The target is a NUDIX hydrolase from Streptomyces.

Target sequence: MSHADTSPLAPPPIRIGGLGLIQDPVGRILMVRPTYTNPKGLFQLPGGGAGEGEPDWEAAVREVREETGLLVTPRRLLVKDWMPPRLHRAAGLNFVYDCGTAPAGTPITLPPGEPPELDKYRWIAPADLDLHCAGYQALRVRAALHARETGTLAELKRGLPIYTAA

Starting nanobody, numbered sequentially along the chain: EVQLVESGGGLVQPGGSLRLSCAASGSTLSGNSTAWYRQAPGKGRELVAGIFFGGSKYYADSVKGRFTISRDNAKNTLYLQMNSLRPEDTAVYYCAFSGADPSGRNLLFYWGQGTLVTVSS

Folding the sequences together gives this model.
């Protein structure tokens, strides 16, 4: 690998995503259903890609606001999830932040649009994640919940831990 | 316990002004995300303006240039200055806070009880 491949002037491309873990008082997780993914009908954490010059925690705050109407304060990082490159998609890093617990009845407002980018939200119990999420997404959310409970940070590759358990 | 108490609502004519206040107790507003939301009759609650935990401000397109959000950290109070009011600004306005509970261990969302703003001639 040459110095040009890692040059600060022309670094390799990578996608950065900021995501929020928001729970209700009984431990369900706020998730959103995009209309543009394949397969359709699956839920994911609210959040999205960072723009040029935008840190991942700021992208998490902005995207959660845009997608749910909630103004969050990220407490700390729970998950770093490295996503391998695919044929037409650069590698990515997704960061999940602890965004706290919302009271029962907290209103959720999906972004407007025709057609909408998100068509549904749901408060999903941890036990039901596999019913509603792609496998790697469910693994990511479970890792985030564990990290929040234990005060740790999960480091993942497409939802799977990169370190062996002690 | 964290409490948010809104005040300053009332009846005002179109083109008029109001200043809403939200006094917070049980936690500090500085360093945390704070916002004003509103809910018009028969509609969902919407984010109107916010000061994010990093200090940057957000305004909904419908209020840009007319509303100003500010925070007095010494008084632990969030404000919304509303100018050039229109009938469509009629709503219950809620203060919101996303920050640590008094123990510092948990991050929670808090809502005030709301204050009614009516804009009509």
């Amino acid at each position: 690998m040459s110095h040009a491949d890692t040059s600060p002037l022309a670094p390799p491309p990578i996608r950065i995503g900021g995501l929020g873990l928001i729970q209700d008082p009984v431990g369900r997780i706020l998730m959103v259903r995009p209309t543009y993914t394949n397969p359709k009908g699956l839920f994911q954490l609210p959040g999205g890609g960072a723009g040029e010059g935008e840190p991942d925690w700021e992208a998490a705050v902005r995207e959660v606001r845009e997608e749910t109407g909630l103004l969050v304060t990220p407490r700390r990082l729970l998950v770093k999830d490295w996503m391998p490159p695919r044929l037409h998609r650069a590698a990515g890093l997704n960061f999940v932040y602890d965004c706290g617990t919302a009271p029962a009845g907290t209103p959720i407002t999906l972004p407007p649009g025709e057609p909408p980018e998100l068509d549904k939200y749901r408060w999903i119990a941890p036990a039901d994640l596999d019913l509603h999420c792609a496998g790697y997404q469910a693994l990511r959310v479970r890792a985030a919940l564990h990290a929040r409970e234990t005060g740790t940070l999960a480091e993942l590759k497409r939802g799977l831990p990169i370190y062996t358990a002690a | 316990e964290v409490q948010l108490v809104e005040s300053g609502g009332g009846l005002v004519q179109p083109g008029g002004s109001l200043r809403l206040s939200c006094a917070a107790s049980g936690s500090t507003l500085s360093g945390n995300s704070t916002a004003w939301y509103r809910q018009a009759p028969g509609k969902g609650r919407e984010l109107v303006a916010g000061i994010f935990f990093g200090g940057s401000k957000y305004y909904a397109d419908s209020v840009k240039g007319r509303f100003t959000i500010s925070r007095d950290n010494a008084k632990n109070t969030l404000y919304l200055q509303m100018n050039s009011l229109r009938p469509e600004d009629t709503a219950v306005y809620y203060c919101a806070f996303s920050g640590a509970d008094p123990s510092g261990r948990n991050l929670l969302f808090y809502w005030g009880q709301g204050t009614l703003v009516t804009v009509s001639s």

All structures and binding outcomes here were predicted by computation, and none was measured.

Round 1 tested F52W in the nanobody's CDR2, where Phe52 lay against the target's Val61, in a helix, and Leu71, in a loop. The mutation was predicted to diminish binding sharply, and the starting design remained the template. No reliable bound structure emerged, but the larger indole ring may have been too much for the space between these two aliphatic side chains.

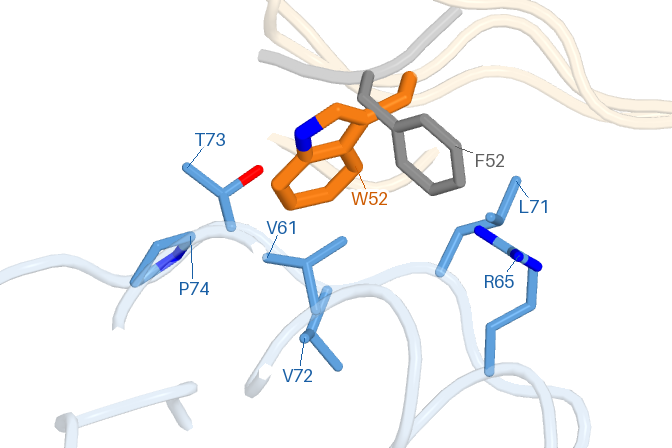
F52W near the target's Val61, Arg65 and Leu71, with the old side chain in gray, the new one in orange and target residues in blue. Each close-up shows one of several predicted models, with close polar atoms joined by dashes; the text counts only contacts that most of the models share.

Round 2 paired Y58L in CDR2 with F109Y in CDR3. Tyr58 had rested on the target's Arg65. Phe109 had sat among target residues Ile22, Leu70, Val72, Gly100, Thr101 and Ala102, sharing a backbone hydrogen bond with Thr101. Together the mutations were predicted to diminish binding, and both were dropped. The variant's placement was uncertain. Losing an aromatic face against arginine could have been costly, as could putting a hydroxyl into a largely nonpolar site.

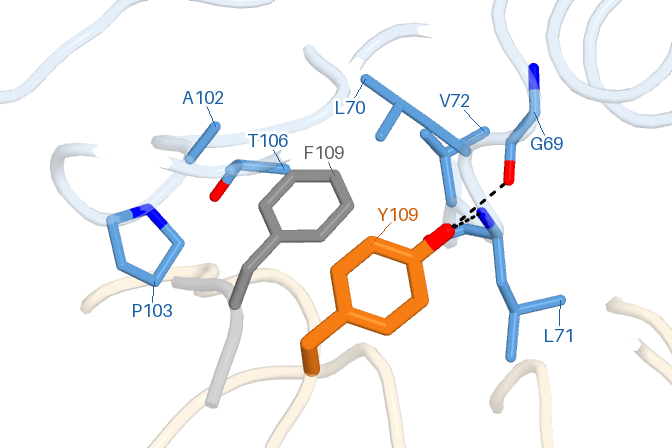
F109Y beside the target's Leu70, Val72 and Ala102.

Round 3 tried F52L, again replacing the ring that touched the target's Val61 and Leu71. This was predicted to boost binding and became the template. Leu52 kept both partners, although the binder's Ser33 lost its side-chain hydrogen bond to target Thr73, and Phe109 lost contact with target Gly100. A smaller, flexible hydrophobic side chain probably fitted this spot more comfortably than either aromatic ring.

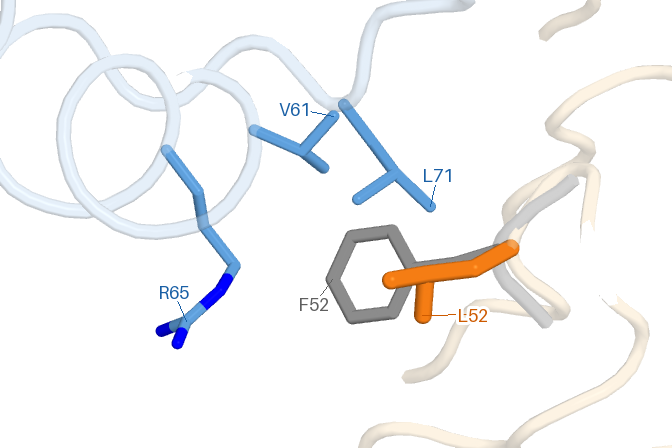
F52L with the target's Val61, Arg65 and Leu71.

Round 4 introduced S98Y in CDR3. Ser98 had touched the target's Val72 and made hydrogen bonds to Thr73, one from its own backbone and one from its hydroxyl to the target's backbone. Predicted binding was greatly diminished, so the serine stayed. The complex could not be modelled with confidence. Tyrosine also has a hydroxyl, but carries it much farther out, so it likely broke the short-range bond while crowding the target loop.

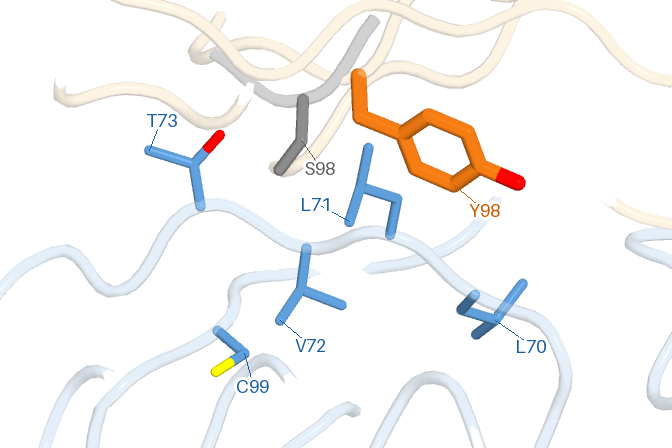
S98Y next to the target's Leu71, Val72 and Thr73.

Round 5 combined G50S in CDR2 with L108Y in CDR3. Gly50 had only grazed the target's Leu71, while Leu108 leaned on target Thr101. The pair was predicted to diminish binding severely and was not kept. Both mutations added bulk, and with no dependable structure this round could not show which was responsible.

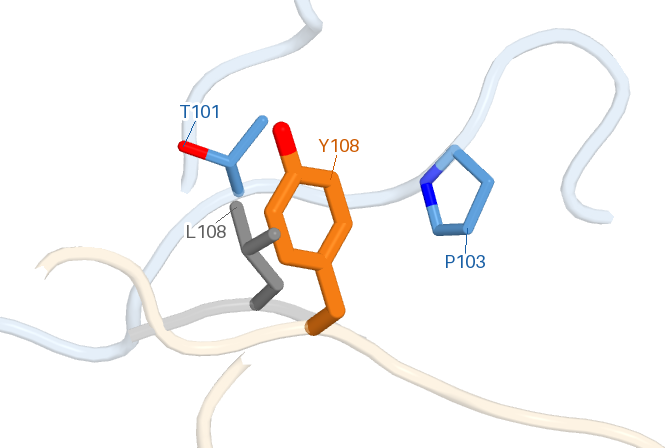
L108Y near the target's Thr101 and Pro103.

Round 6 made two CDR3 mutations, L107F and F109I. In the template, Leu107 contacted the target's Arg75, Cys99 and Gly100, Phe109 contacted its Leu70 and Ala102, and both formed backbone hydrogen bonds with its Thr101. A large boost in binding was predicted, and the double mutant became the template. Phe107 kept the old contacts and added target Thr73, while Ile109 preserved those of the phenylalanine. Elsewhere, the binder's Arg105 lost a backbone hydrogen bond to target Arg75, and Trp111 moved off target Pro107. Redistributing hydrophobic bulk may have seated CDR3 better, but the contacts did not explain so large a gain, and neither mutation could be credited alone.

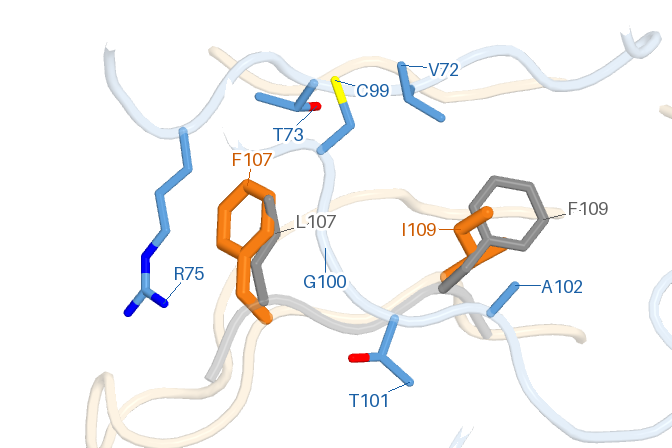
L107F and F109I along the target's Thr73, Arg75, Cys99, Gly100, Thr101 and Ala102.

Round 7 brought together N32Y and T34I in CDR1 and G104L in CDR3. Asn32 and Thr34 had only brushed the target's Thr73 and Leu71, respectively, and the backbone of Gly104 had hydrogen-bonded to target Arg75. The combination was predicted to diminish binding markedly, leaving the template unchanged. No trustworthy arrangement was found. Glycine permits backbone angles that leucine disfavors, so CDR3 may have been distorted, though the CDR1 mutations could equally have contributed.

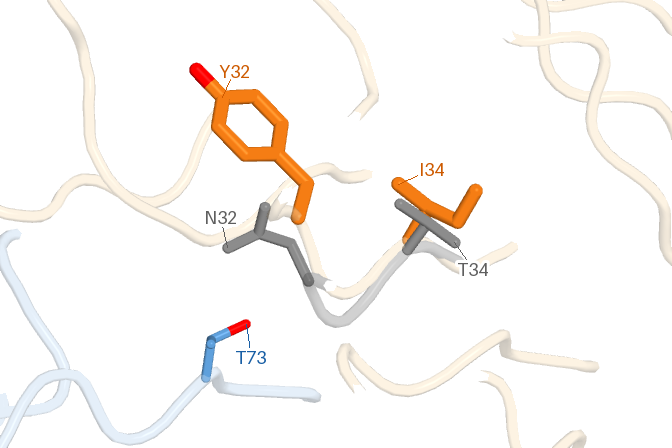
N32Y and T34I near the target's Thr73.

Round 8 took L108Y by itself, replacing the leucine that lay on the target's Thr101. The tyrosine was predicted to boost binding and was carried forward. It touched the same threonine and gained no new partner, so its broad ring may simply have covered that residue better. This cast suspicion on G50S in round 5, although the template had changed in between.

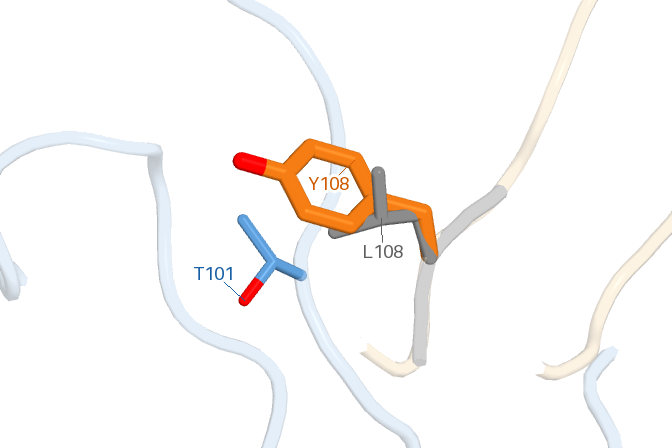
L108Y against the target's Thr101.

Round 9 coupled A35L in CDR1 with the reversion L52F. Ala35 and Leu52 had both touched the target's Leu71, and Leu52 also reached target Val61. Binding was predicted to be strongly diminished, and neither mutation was retained. The variant had no convincing binding mode. Phenylalanine had already fared less well than leucine at position 52, and enlarging two side chains around the same target leucine plausibly overfilled the site.

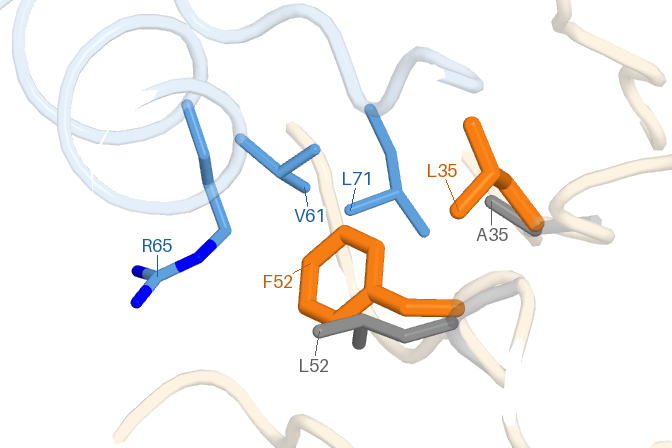
L52F and A35L, with the variant overlaid on the earlier design's pose, near the target's Val61, Arg65 and Leu71.

Round 10 tested S33A in CDR1. Ser33 had contacted the target's Leu71 and Val72, hydrogen-bonding through its hydroxyl to the Val72 backbone and through its own backbone to target Thr73. Alanine was predicted to diminish binding, so the template kept serine. Ala33 held every contact except the hydroxyl's hydrogen bond, which made that bond the likely source of the difference.

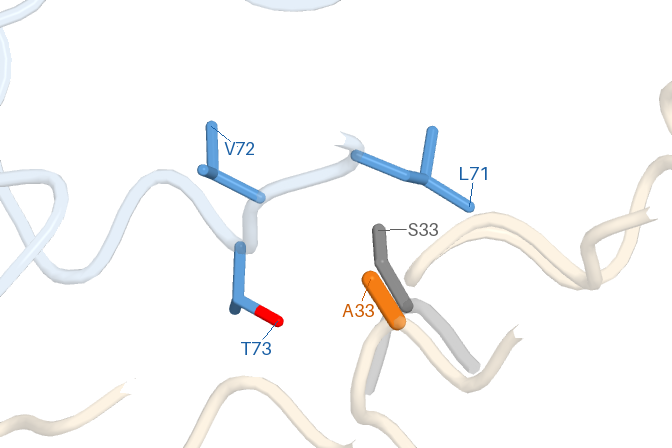
S33A beside the target's Leu71, Val72 and Thr73.

Round 11 combined N32Y, L52S and Y108L. Asn32 had made only glancing contact with the target's Thr73, Leu52 had bridged its Val61 and Leu71, and Tyr108 had covered its Thr101. The three were predicted to diminish binding substantially and were discarded. The bound structure was too uncertain to read. Serine probably left the hydrophobic patch poorly covered, and Y108L undid an earlier gain, but the contribution of each mutation was unresolved.

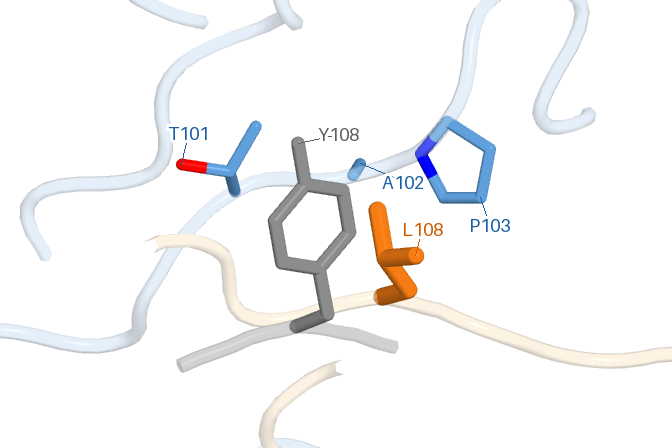
Y108L near the target's Thr101, Ala102 and Pro103.

Round 12 introduced K57T in CDR2 with A100P and I109F in CDR3. The binder's Lys57 and Ala100 had no consistent target contact. Ile109, in the current template, touched the target's Ala102 and shared a backbone hydrogen bond with its Thr101. This set was predicted to boost binding, and all three mutations entered the template. Phe109 kept those contacts and reached target Leu70, and the backbone of the binder's Arg105 regained its bond to target Arg75. Thr57 and Pro100 still made no lasting contact. Proline may have stiffened CDR3 in a useful shape, or the ring may have filled its site better, but neither effect was isolated.

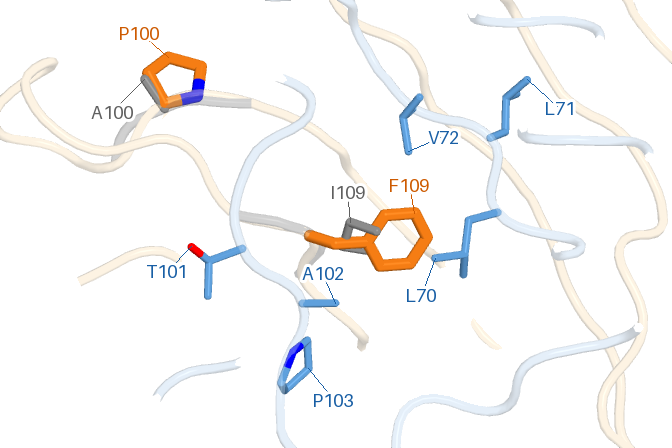
I109F and A100P, shown with the target's Leu70, Val72, Thr101 and Ala102.

Round 13 tried L52I, exchanging the leucine on the target's Val61 and Leu71 for its isomer. Predicted binding was essentially unchanged, and leucine was retained. Ile52 touched only Leu71, while the binder's Ala35 lost that same residue and Phe107 lost target Gly100. The position seemed to need a medium-sized aliphatic side chain more than any exact branching pattern.

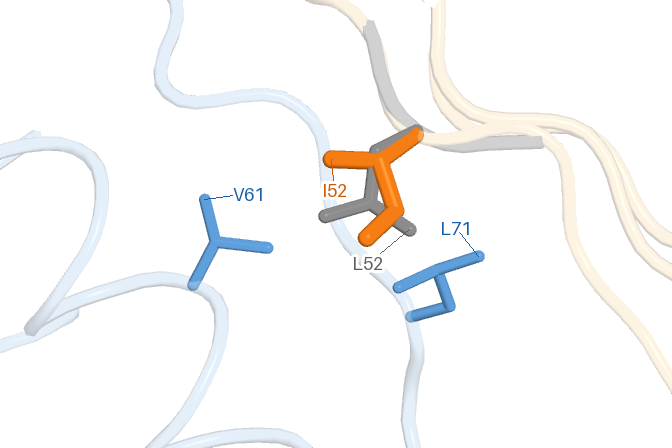
L52I with the target's Val61 and Leu71.

Round 14 made the reversion F107L. Phe107 had lain across the target's Thr73, Arg75 and Gly100, with a backbone hydrogen bond to its Thr101. The mutation was predicted to leave binding about the same, and the template kept phenylalanine. Leu107 preserved all these contacts and added target Cys99. An aromatic ring was apparently unnecessary in this background, a further reason not to assign the gain in round 6 to L107F alone.

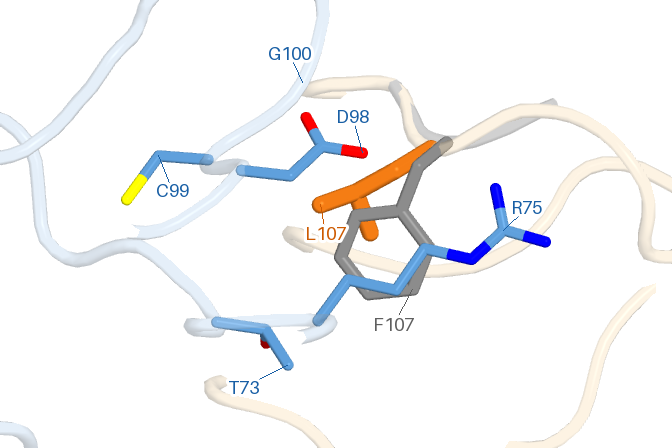
F107L among the target's Thr73, Arg75, Cys99 and Gly100.

Round 15 tested F109W, at the ring that touched the target's Leu70 and Ala102 and whose backbone paired with its Thr101. Tryptophan was predicted to diminish binding steeply and was not adopted. Trp109 kept those contacts and spread onto target Leu71, Val72 and Pro103, and the binder's Asn32 gained contact with target Thr73. However, framework Arg45 lost its backbone hydrogen bond to target Thr109, and Ser98 no longer packed against target Thr73. The indole likely wedged the surrounding interface out of position, so touching more residues did not mean a better fit.

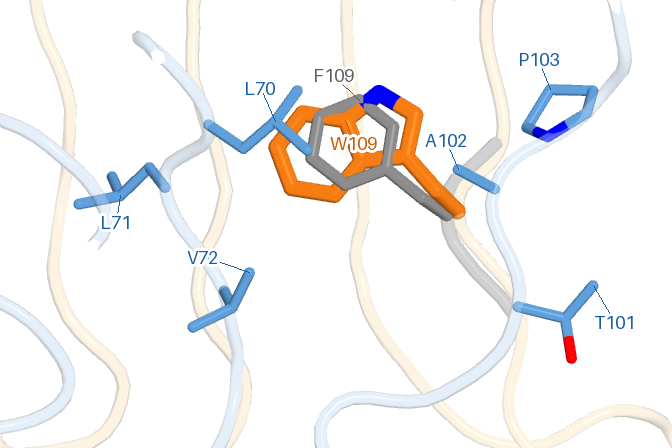
F109W among the target's Leu70, Leu71, Val72, Ala102 and Pro103.

The best design came from round 12. It carried F52L, K57T, A100P, L107F and L108Y, had a confidently modelled interface, and was predicted to bind far better than the starting nanobody.

Its sequence: EVQLVESGGGLVQPGGSLRLSCAASGSTLSGNSTAWYRQAPGKGRELVAGILFGGSTYYADSVKGRFTISRDNAKNTLYLQMNSLRPEDTAVYYCAFSGPDPSGRNFYFYWGQGTLVTVSS

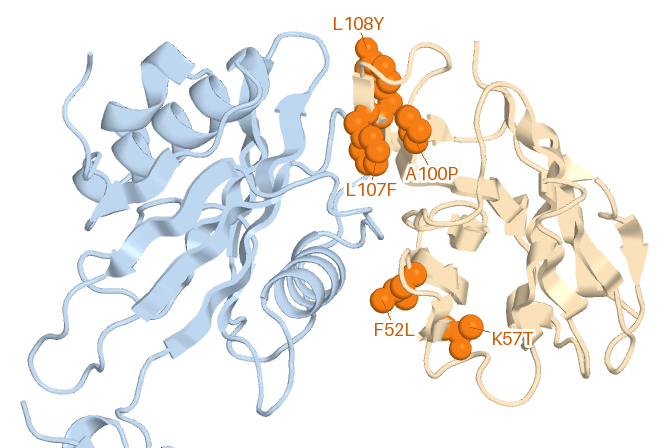
The whole final complex, with the target in pale blue, the binder in pale orange and side chains that differ from the start as orange spheres.

Against this target, the predictions favored small polar residues facing the loop from Gly69 to Arg75. The binder's Ser33 and Ser98 used their hydroxyls to bond to the target's backbone at Val72 and Thr73. Framework Tyr37, never varied, did the same at target Gly69 and Leu71. Over the target's Val61 and Leu71, binder position 52 did best with leucine or isoleucine, while the untested Phe53 covered target Trp57, Val61 and Pro74, and Tyr58 and Leu47 rested on target Arg65.

In CDR3, the predictions favored hydrophobic residues at 107 and 109, with their backbones paired to the target's Thr101 and a tyrosine between them at 108. Phenylalanine or leucine served at 107, and both phenylalanine and isoleucine appeared at 109 in improved designs.

The clearest things to avoid were tryptophan at binder position 52 or 109, tyrosine at 98 and loss of the hydroxyl at 33. Enlarging the binder's Ala35, Gly50 or Gly104 also looked risky, though each was changed only alongside other mutations. Overall, the predictions favored preserved backbone hydrogen bonds and snug hydrophobic contacts over the largest possible side chains.